Tuning a nanobody against a helix-turn-helix regulator

The starting design is a 118-residue nanobody that uses its three CDR loops and part of its framework to meet a helix-turn-helix transcriptional regulator from Lactobacillaceae. Every structure and binding effect described here is inferred by computation, not observed in an experiment.

Target: MGISEKIKQCRKQKNLTQKDLADELHLSRKTISGWENGRGYPDIKSITQLSDIFGISVDDLLRDDNLLEHYADQDKRSLLANKIAQLHII

Starting nanobody: QVKLEESGGGLVQAGGSLRLSCAASGSTSSIFAMGWFRQAPGKEREFVADILWRDDTTYYADSVKGRFTIYRDNYKNTVYLQMNSLKPEDTAVYYCNAFLTPDAQRYWGQGTQVTVSS

This is the structural model for those sequences.
């Protein structure tokens, strides 16, 4: 999972609109939409602010992995995405 | 969670000045930023200015740069917005705002009316 999908996924999980996130980063909503659709890449300052806002490490934000599966492993009491087949039973 | 108490709004003639205050209480250690948004009748709420808690970096909307100054009292969890050279287009309800992390929760004051007469 690339950074575009991670930003979108984390934003939605925090119940933030693109405008909400843009306001907190002092950027345009178009910039956020661009990041989420693979048009542009956050600068280093934005990456550190995204880390603070989403409550995840810069490393987790940048690496190419599945955040949804990663979060499911960390929260054993959560039933969110894991209610189907054995993949979603956790 | 935080409670925001704001003051300082009112009626002022164009070219005049006002200072808004916002005091935060409660779980203030989680504050990422505090600042001000405003909403004029029939318009969407817009960002005015804020200050980041980590390093006191300030940001301003283009429409207020050079006229408004945001600053804080580090010991009182209070943010101030000094508004100079006020214009009729600055007329709006001004809302104090705090953004807390990592829960990504936004808190609002009740709003204070600023009216700039020509």
């Amino acid at each position: 999972m690339g950074i575009s999908e991670k930003i979108k996924q984390c934003r939605k999980q925090k119940n933030l609109t693109q405008k909400d996130l843009a306001d907190e980063l002092h950027l345009s909503r178009k910039t956020i939409s661009g990041w989420e659709n693979g048009r542009g890449y956050p600068d280093i300052k934005s990456i550190t602010q995204l880390s603070d806002i989403f409550g995840i490490s810069v490393d987790d934000l940048l690496r190419d992995d599945n955040l949804l599966e990663h979060y499911a492993d960390q929260d054993k009491r959560s039933l969110l995405a894991n209610k189907i087949a054995q993949l979603h039973i956790i | 969670q935080v409670k925001l108490e704001e003051s300082g709004g009112g009626l002022v003639q164009a070219g005049g000045s006002l200072r808004l205050s916002c005091a935060a209480s409660g779980s203030t250690s989680s504050i990422f930023a505090m600042g001000w948004f405003r909403q004029a009748p029939g318009k969407e709420r817009e960002f005015v200015a804020d200050i980041l808690w980590r390093d006191d970096t300030t940001y301003y909307a283009d429409s207020v740069k050079g006229r408004f100054t945001i600053y804080r009292d580090n010991y009182k969890n209070t943010v101030y917005l000094q508004m100079n050279s006020l214009k009729p287009e600055d007329t709006a309800v001004y809302y104090c705002n705090a953004f807390l992390t990592p829960d990504a929760q936004r808190y609002w004051g009740q709003g204070t009316q600023v009216t700039v007469s020509s």

Residues are numbered sequentially along each chain, without an antibody numbering scheme. The nanobody's Phe32, Phe99 and Thr101 gather around the target's Ile53, while its Phe47, Asp50 and Tyr59 meet His26 in a target loop. The nanobody's Arg54 and Arg106 form salt bridges with the target's Asp52 and Glu24, respectively. Each round mutates the current lead, initially this design, and is compared with it.

Round 1. R106P reduces predicted binding. In CDR3, Arg106 forms a salt bridge with the target's Glu24 and a hydrogen bond to the backbone of its Asp20. Proline can do neither and also restricts the loop, which may be why the variant has no reliable modelled pose.

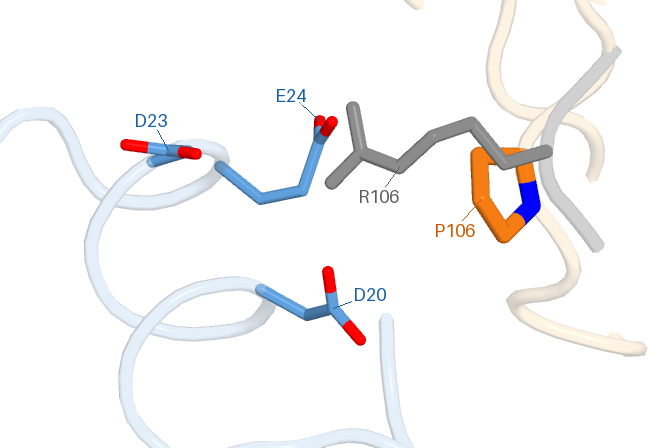
R106P overlaid on the earlier design's pose, with the old side chain in gray, the new one in orange and target Asp20, Asp23 and Glu24 in blue. Dashes in these pictures mark polar contacts in a single prediction; some don't hold up in repeat predictions, and the text doesn't count them.

Round 2. A33S greatly improves predicted binding and becomes the current lead. This CDR1 position only grazes the target's Glu24, whether alanine or serine. Elsewhere, the nanobody's Asp50 is no longer close to Glu24, its Phe37 leaves the target's Asp23, and its Arg106 loses the bond to Asp20. Less repulsion between the acids may help, though the contacts do not clearly explain so large a gain.

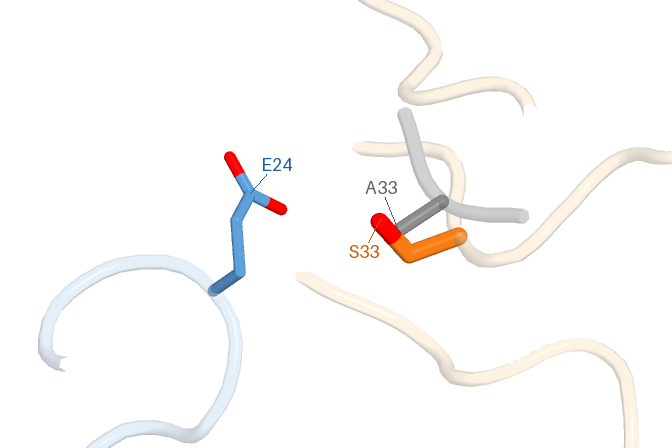
A33S beside target Glu24.

Round 3. Y59R leaves predicted binding essentially unchanged, so the lead keeps tyrosine. Both side chains at this CDR2 position rest against the target's His26, and arginine adds a salt bridge and a backbone hydrogen bond with its Asp23. The nanobody's Ser33 also bonds to Glu24, and its Leu52 meets His26 as Phe47 lets go. The gains and losses appear to cancel.

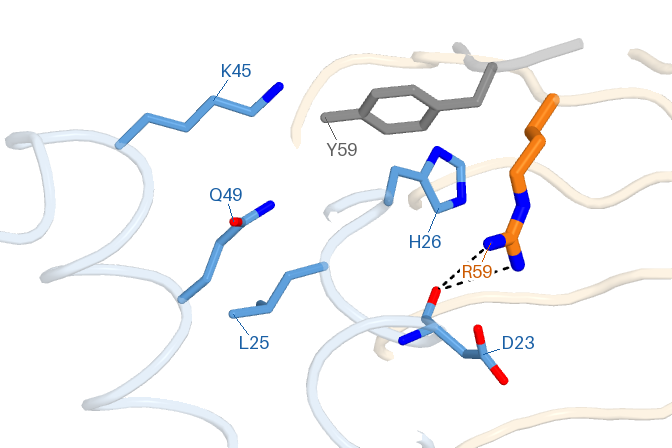
Y59R with target Asp23, Leu25, His26, Lys45 and Gln49.

Round 4. With R54Q, the nanobody is predicted to bind more weakly. Arg54 in CDR2 pairs with the target's Asp52, which the shorter, neutral glutamine hardly reaches. The nanobody's Ser33 gains a hydrogen bond to Glu24, but its Asp50 moves near that same acid again. Losing the salt bridge is the likeliest cost.

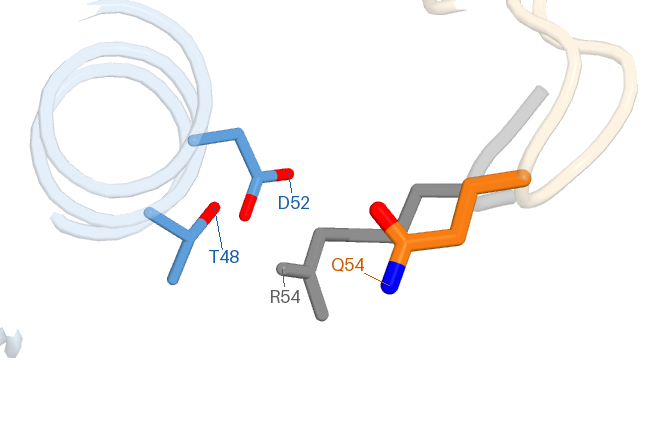
R54Q near target Thr48 and Asp52.

Round 5. F99Y sharply reduces predicted binding. Phe99 in CDR3 lies against the target's Glu24 and Ile53, whereas the tyrosine variant cannot be placed with confidence. The only addition is a hydroxyl, suggesting that this spot has little room or little tolerance for a polar group.

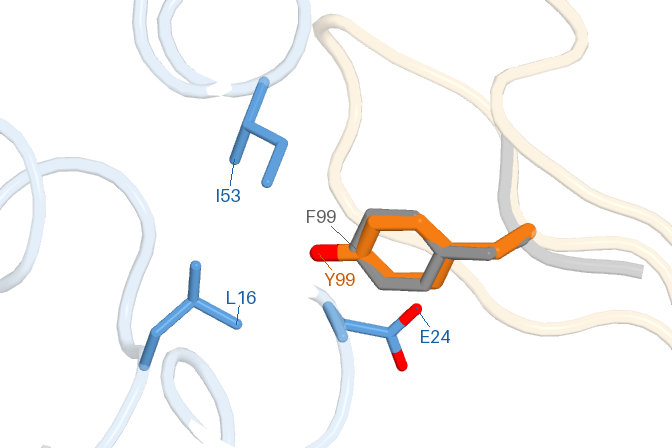
F99Y among target Leu16, Glu24 and Ile53.

Round 6. Predicted binding falls steeply with R54I. The salt bridge to the target's Asp52 is again removed, and no dependable pose emerges. Branched and nonpolar, isoleucine offers an acid neither charge nor a hydrogen bond, which may be why it fares worse than glutamine.

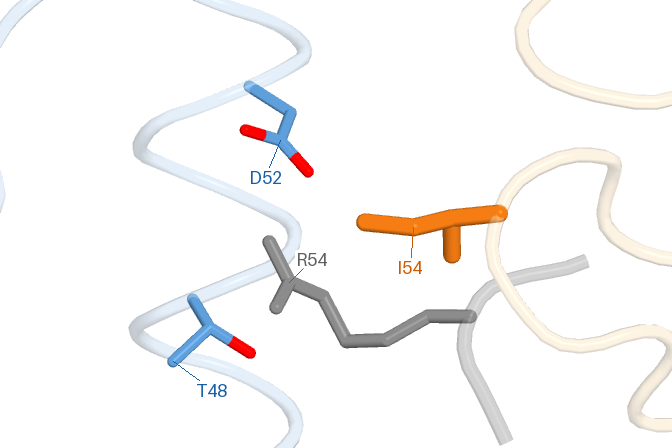
R54I near target Thr48 and Asp52.

Round 7. D55Y+F99H is predicted to bind far more weakly. In the lead, Asp55 of CDR2 forms a salt bridge with the target's Lys45, and Phe99 covers its Glu24 and Ile53. The mutations remove the acid and make the ring smaller and more polar. The resulting pose is uncertain, and either change could be responsible.

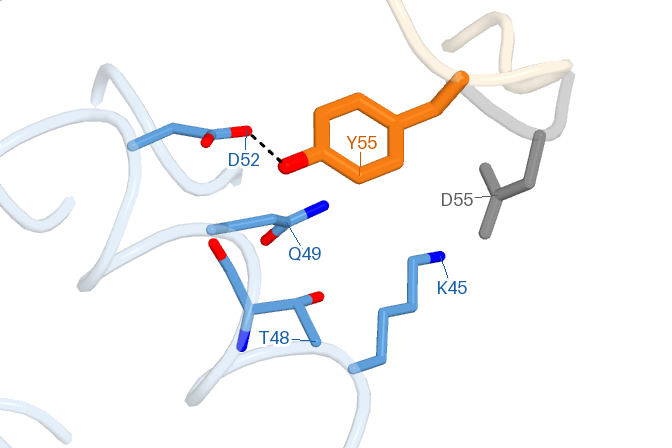
D55Y with target Lys45, Thr48, Gln49 and Asp52.

Round 8. Y59W brings a large reduction in predicted binding. Tryptophan lies against the target's His26 just as tyrosine does, and the nanobody's Ser33 gains a hydrogen bond to Glu24. These contacts do not explain the drop, although the broad double ring may fit awkwardly where a flexible arginine is tolerated.

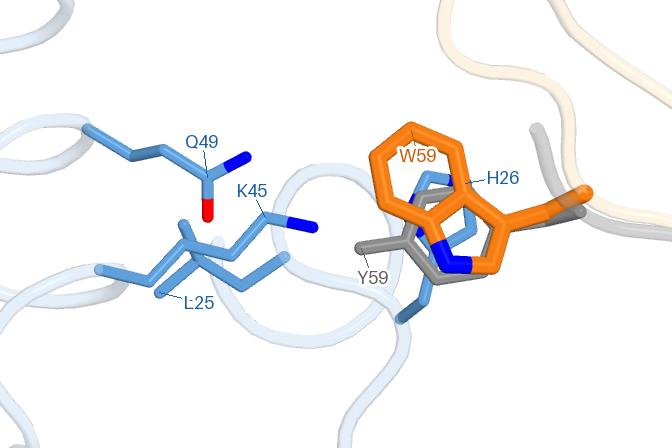
Y59W with target Leu25, His26, Lys45 and Gln49.

Round 9. L52M is predicted to bind more tightly and joins Ser33 in the current lead. Leu52 in CDR2 only brushes the target's Gln49, while methionine settles against its His26. A longer, unbranched side chain probably reaches the histidine ring more easily, adding nonpolar contact beside the nanobody's Phe47 and Tyr59.

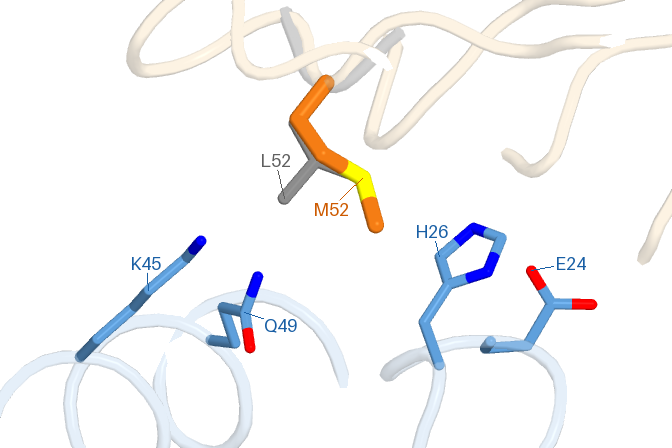
L52M amid target Glu24, His26, Lys45 and Gln49.

Round 10. After P102N, predicted binding is about the same, and the lead stands. Pro102 in CDR3 makes a backbone hydrogen bond to the target's Lys14, whereas asparagine holds no consistent contact. The nanobody's Met52 also slips off His26. The bond to Lys14 seems dispensable, though the contacts do not show what offsets these losses.

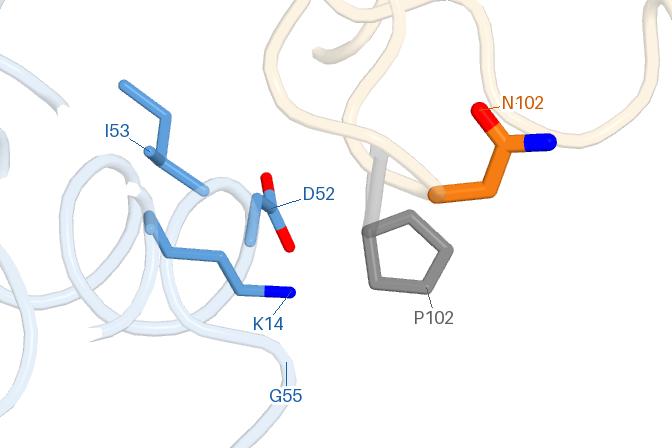
P102N near target Lys14, Asp52, Ile53 and Gly55.

Round 11. S33P+Y59N strongly reduces predicted binding. In the lead, Ser33 sits at the edge of the target's Glu24, while Tyr59 touches its His26 and hydrogen-bonds to its Lys45. The variant has no trustworthy pose. Proline might distort CDR1 and asparagine might be too short to replace tyrosine, but their effects cannot be separated.

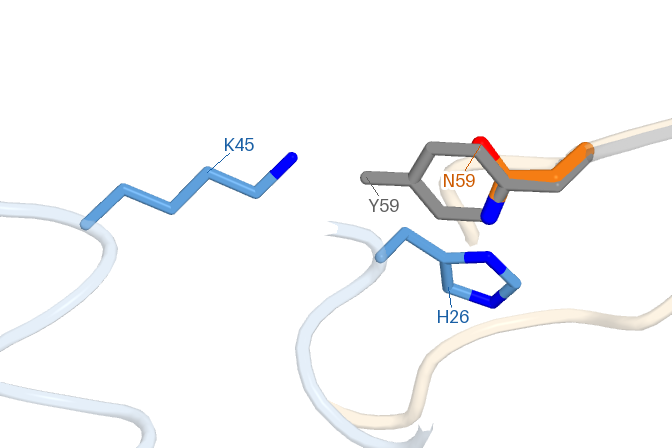
Y59N overlaid on the earlier design's pose, beside target His26 and Lys45.

Round 12. For P102Q+R106Y, predicted binding is much reduced. Gln102 trades the backbone bond to the target's Lys14 for a glancing contact. Tyr106 rests on the target's Glu24 and hydrogen-bonds to it, but cannot form arginine's salt bridge. The nanobody's Ser33 bonds to Glu24, Asp50 approaches that acid, and Met52 leaves His26. Since position 102 tolerates asparagine, the lost charge is the stronger suspect, though neither mutation is tested alone.

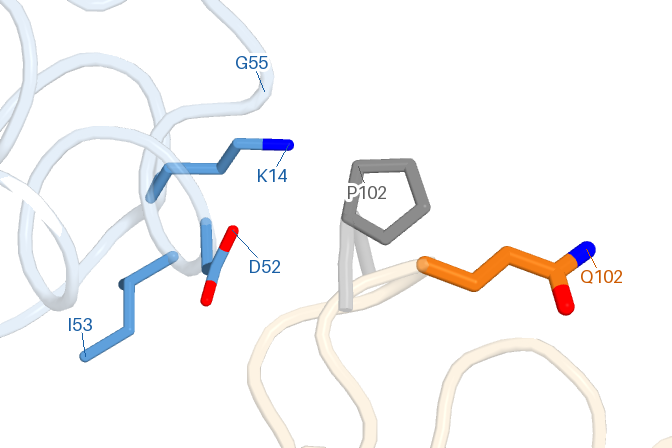
P102Q near target Lys14, Asp52, Ile53 and Gly55.

Round 13. The Y59T variant is predicted to bind more weakly. Threonine keeps contact with the target's His26 but loses tyrosine's hydrogen bond to Lys45, and the nanobody's Met52 comes away from His26. Reach may matter here, since long arginine holds its own, but tryptophan shows that size alone is not enough.

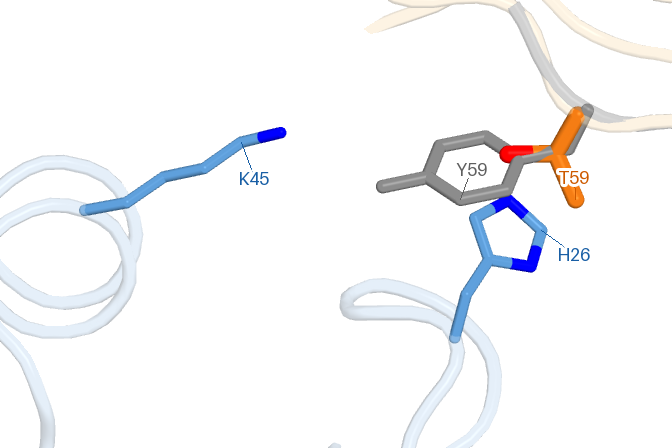
Y59T beside target His26 and Lys45.

Round 14. S33A+R54S lowers predicted binding by a wide margin. Ala33 skims the target's Glu24 as serine does, while Ser54 loses the salt bridge to its Asp52. The nanobody's Phe32 leaves Glu24, Met52 leaves His26, and Asp50 nears Glu24 again, although Arg106 gains bonds to the target's Asp20. Both mutations probably contribute, since one undoes round 2 and the other removes the charge missed in rounds 4 and 6.

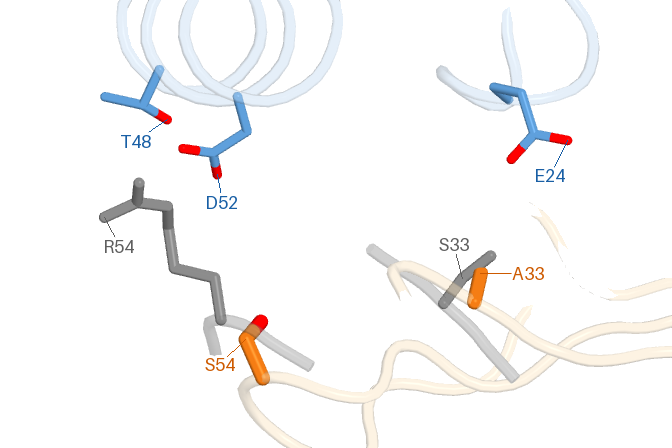
S33A+R54S with target Glu24, Thr48 and Asp52.

Round 15. T57D+P102S improves predicted binding, and both mutations enter the current lead. Thr57 in CDR2 scarcely meets the target's Lys45, but aspartate forms a salt bridge with it, alongside the nanobody's Asp55. Ser102 gives up the backbone bond to the target's Lys14 and finds no lasting partner. The new charge pair is a plausible source of the gain, but neither mutation is tested separately.

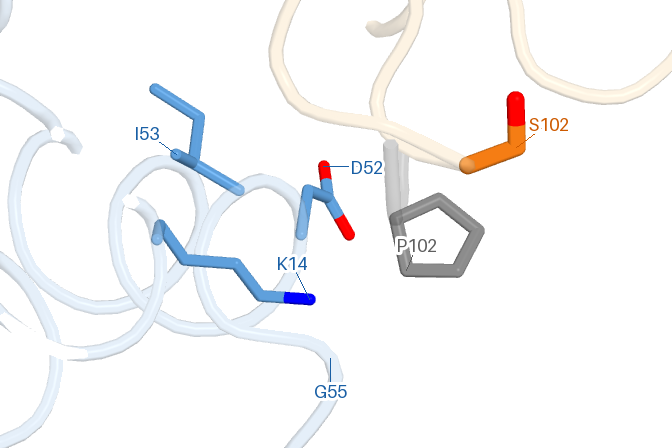
P102S near target Lys14, Asp52, Ile53 and Gly55.

Round 16. With F32Y, the design is predicted to bind much more weakly. Phe32 in CDR1 nestles among the target's Glu24, Gln49, Asp52 and Ile53, and tyrosine keeps all but Gln49. The nanobody's Phe99 gains contact with the target's Leu16, but Thr101 loses Ile53 and Asp55 loses its salt bridge to Lys45. The added hydroxyl may be nudging the loops out of place.

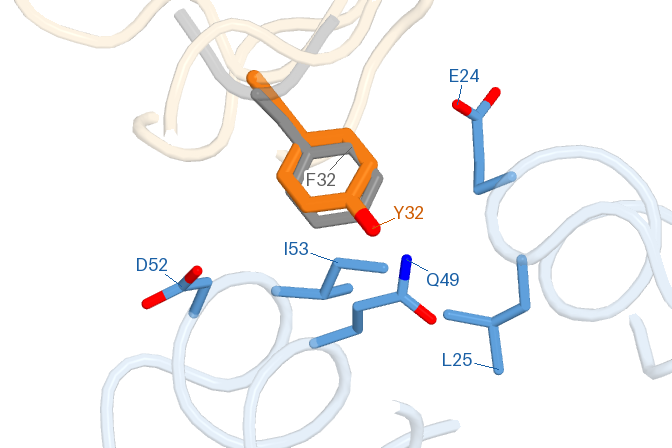
F32Y among target Glu24, Leu25, Gln49, Asp52 and Ile53.

The best design overall comes from round 15 and carries A33S+L52M+T57D+P102S. It has a confidently modelled interface and is predicted to bind far more tightly than the start.

Final nanobody: QVKLEESGGGLVQAGGSLRLSCAASGSTSSIFSMGWFRQAPGKEREFVADIMWRDDDTYYADSVKGRFTIYRDNYKNTVYLQMNSLKPEDTAVYYCNAFLTSDAQRYWGQGTQVTVSS

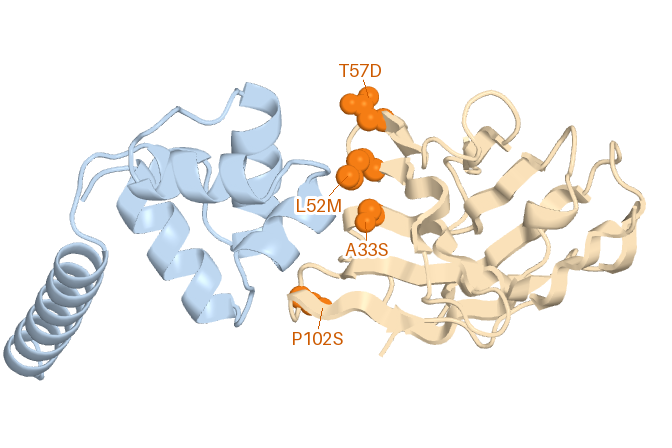
The whole final complex, with the target in pale blue, the nanobody in pale orange and the side chains that differ from the start as orange spheres.

For this target, the predictions favor a nonpolar core surrounded by matched charges. The target's Ile53 is best covered by phenylalanines at nanobody positions 32 and 99, with Thr101 alongside. The target's His26 suits methionine at 52 and tyrosine at 59, supported by the nanobody's Phe47 and Asp50, and arginine is a comparable option at 59. Around the core, the predictions favor arginines at 54 and 106 for the target's Asp52 and Glu24, and aspartates at 55 and 57 for its Lys45, though the evidence for those acids comes only from paired mutations. Serine is preferred to alanine at 33, while 102 appears able to take a small polar residue.

The changes to avoid, by these predictions, are tyrosine at 32 or 99, neutral replacements for Arg54 or Arg106, and tryptophan or a short side chain at 59.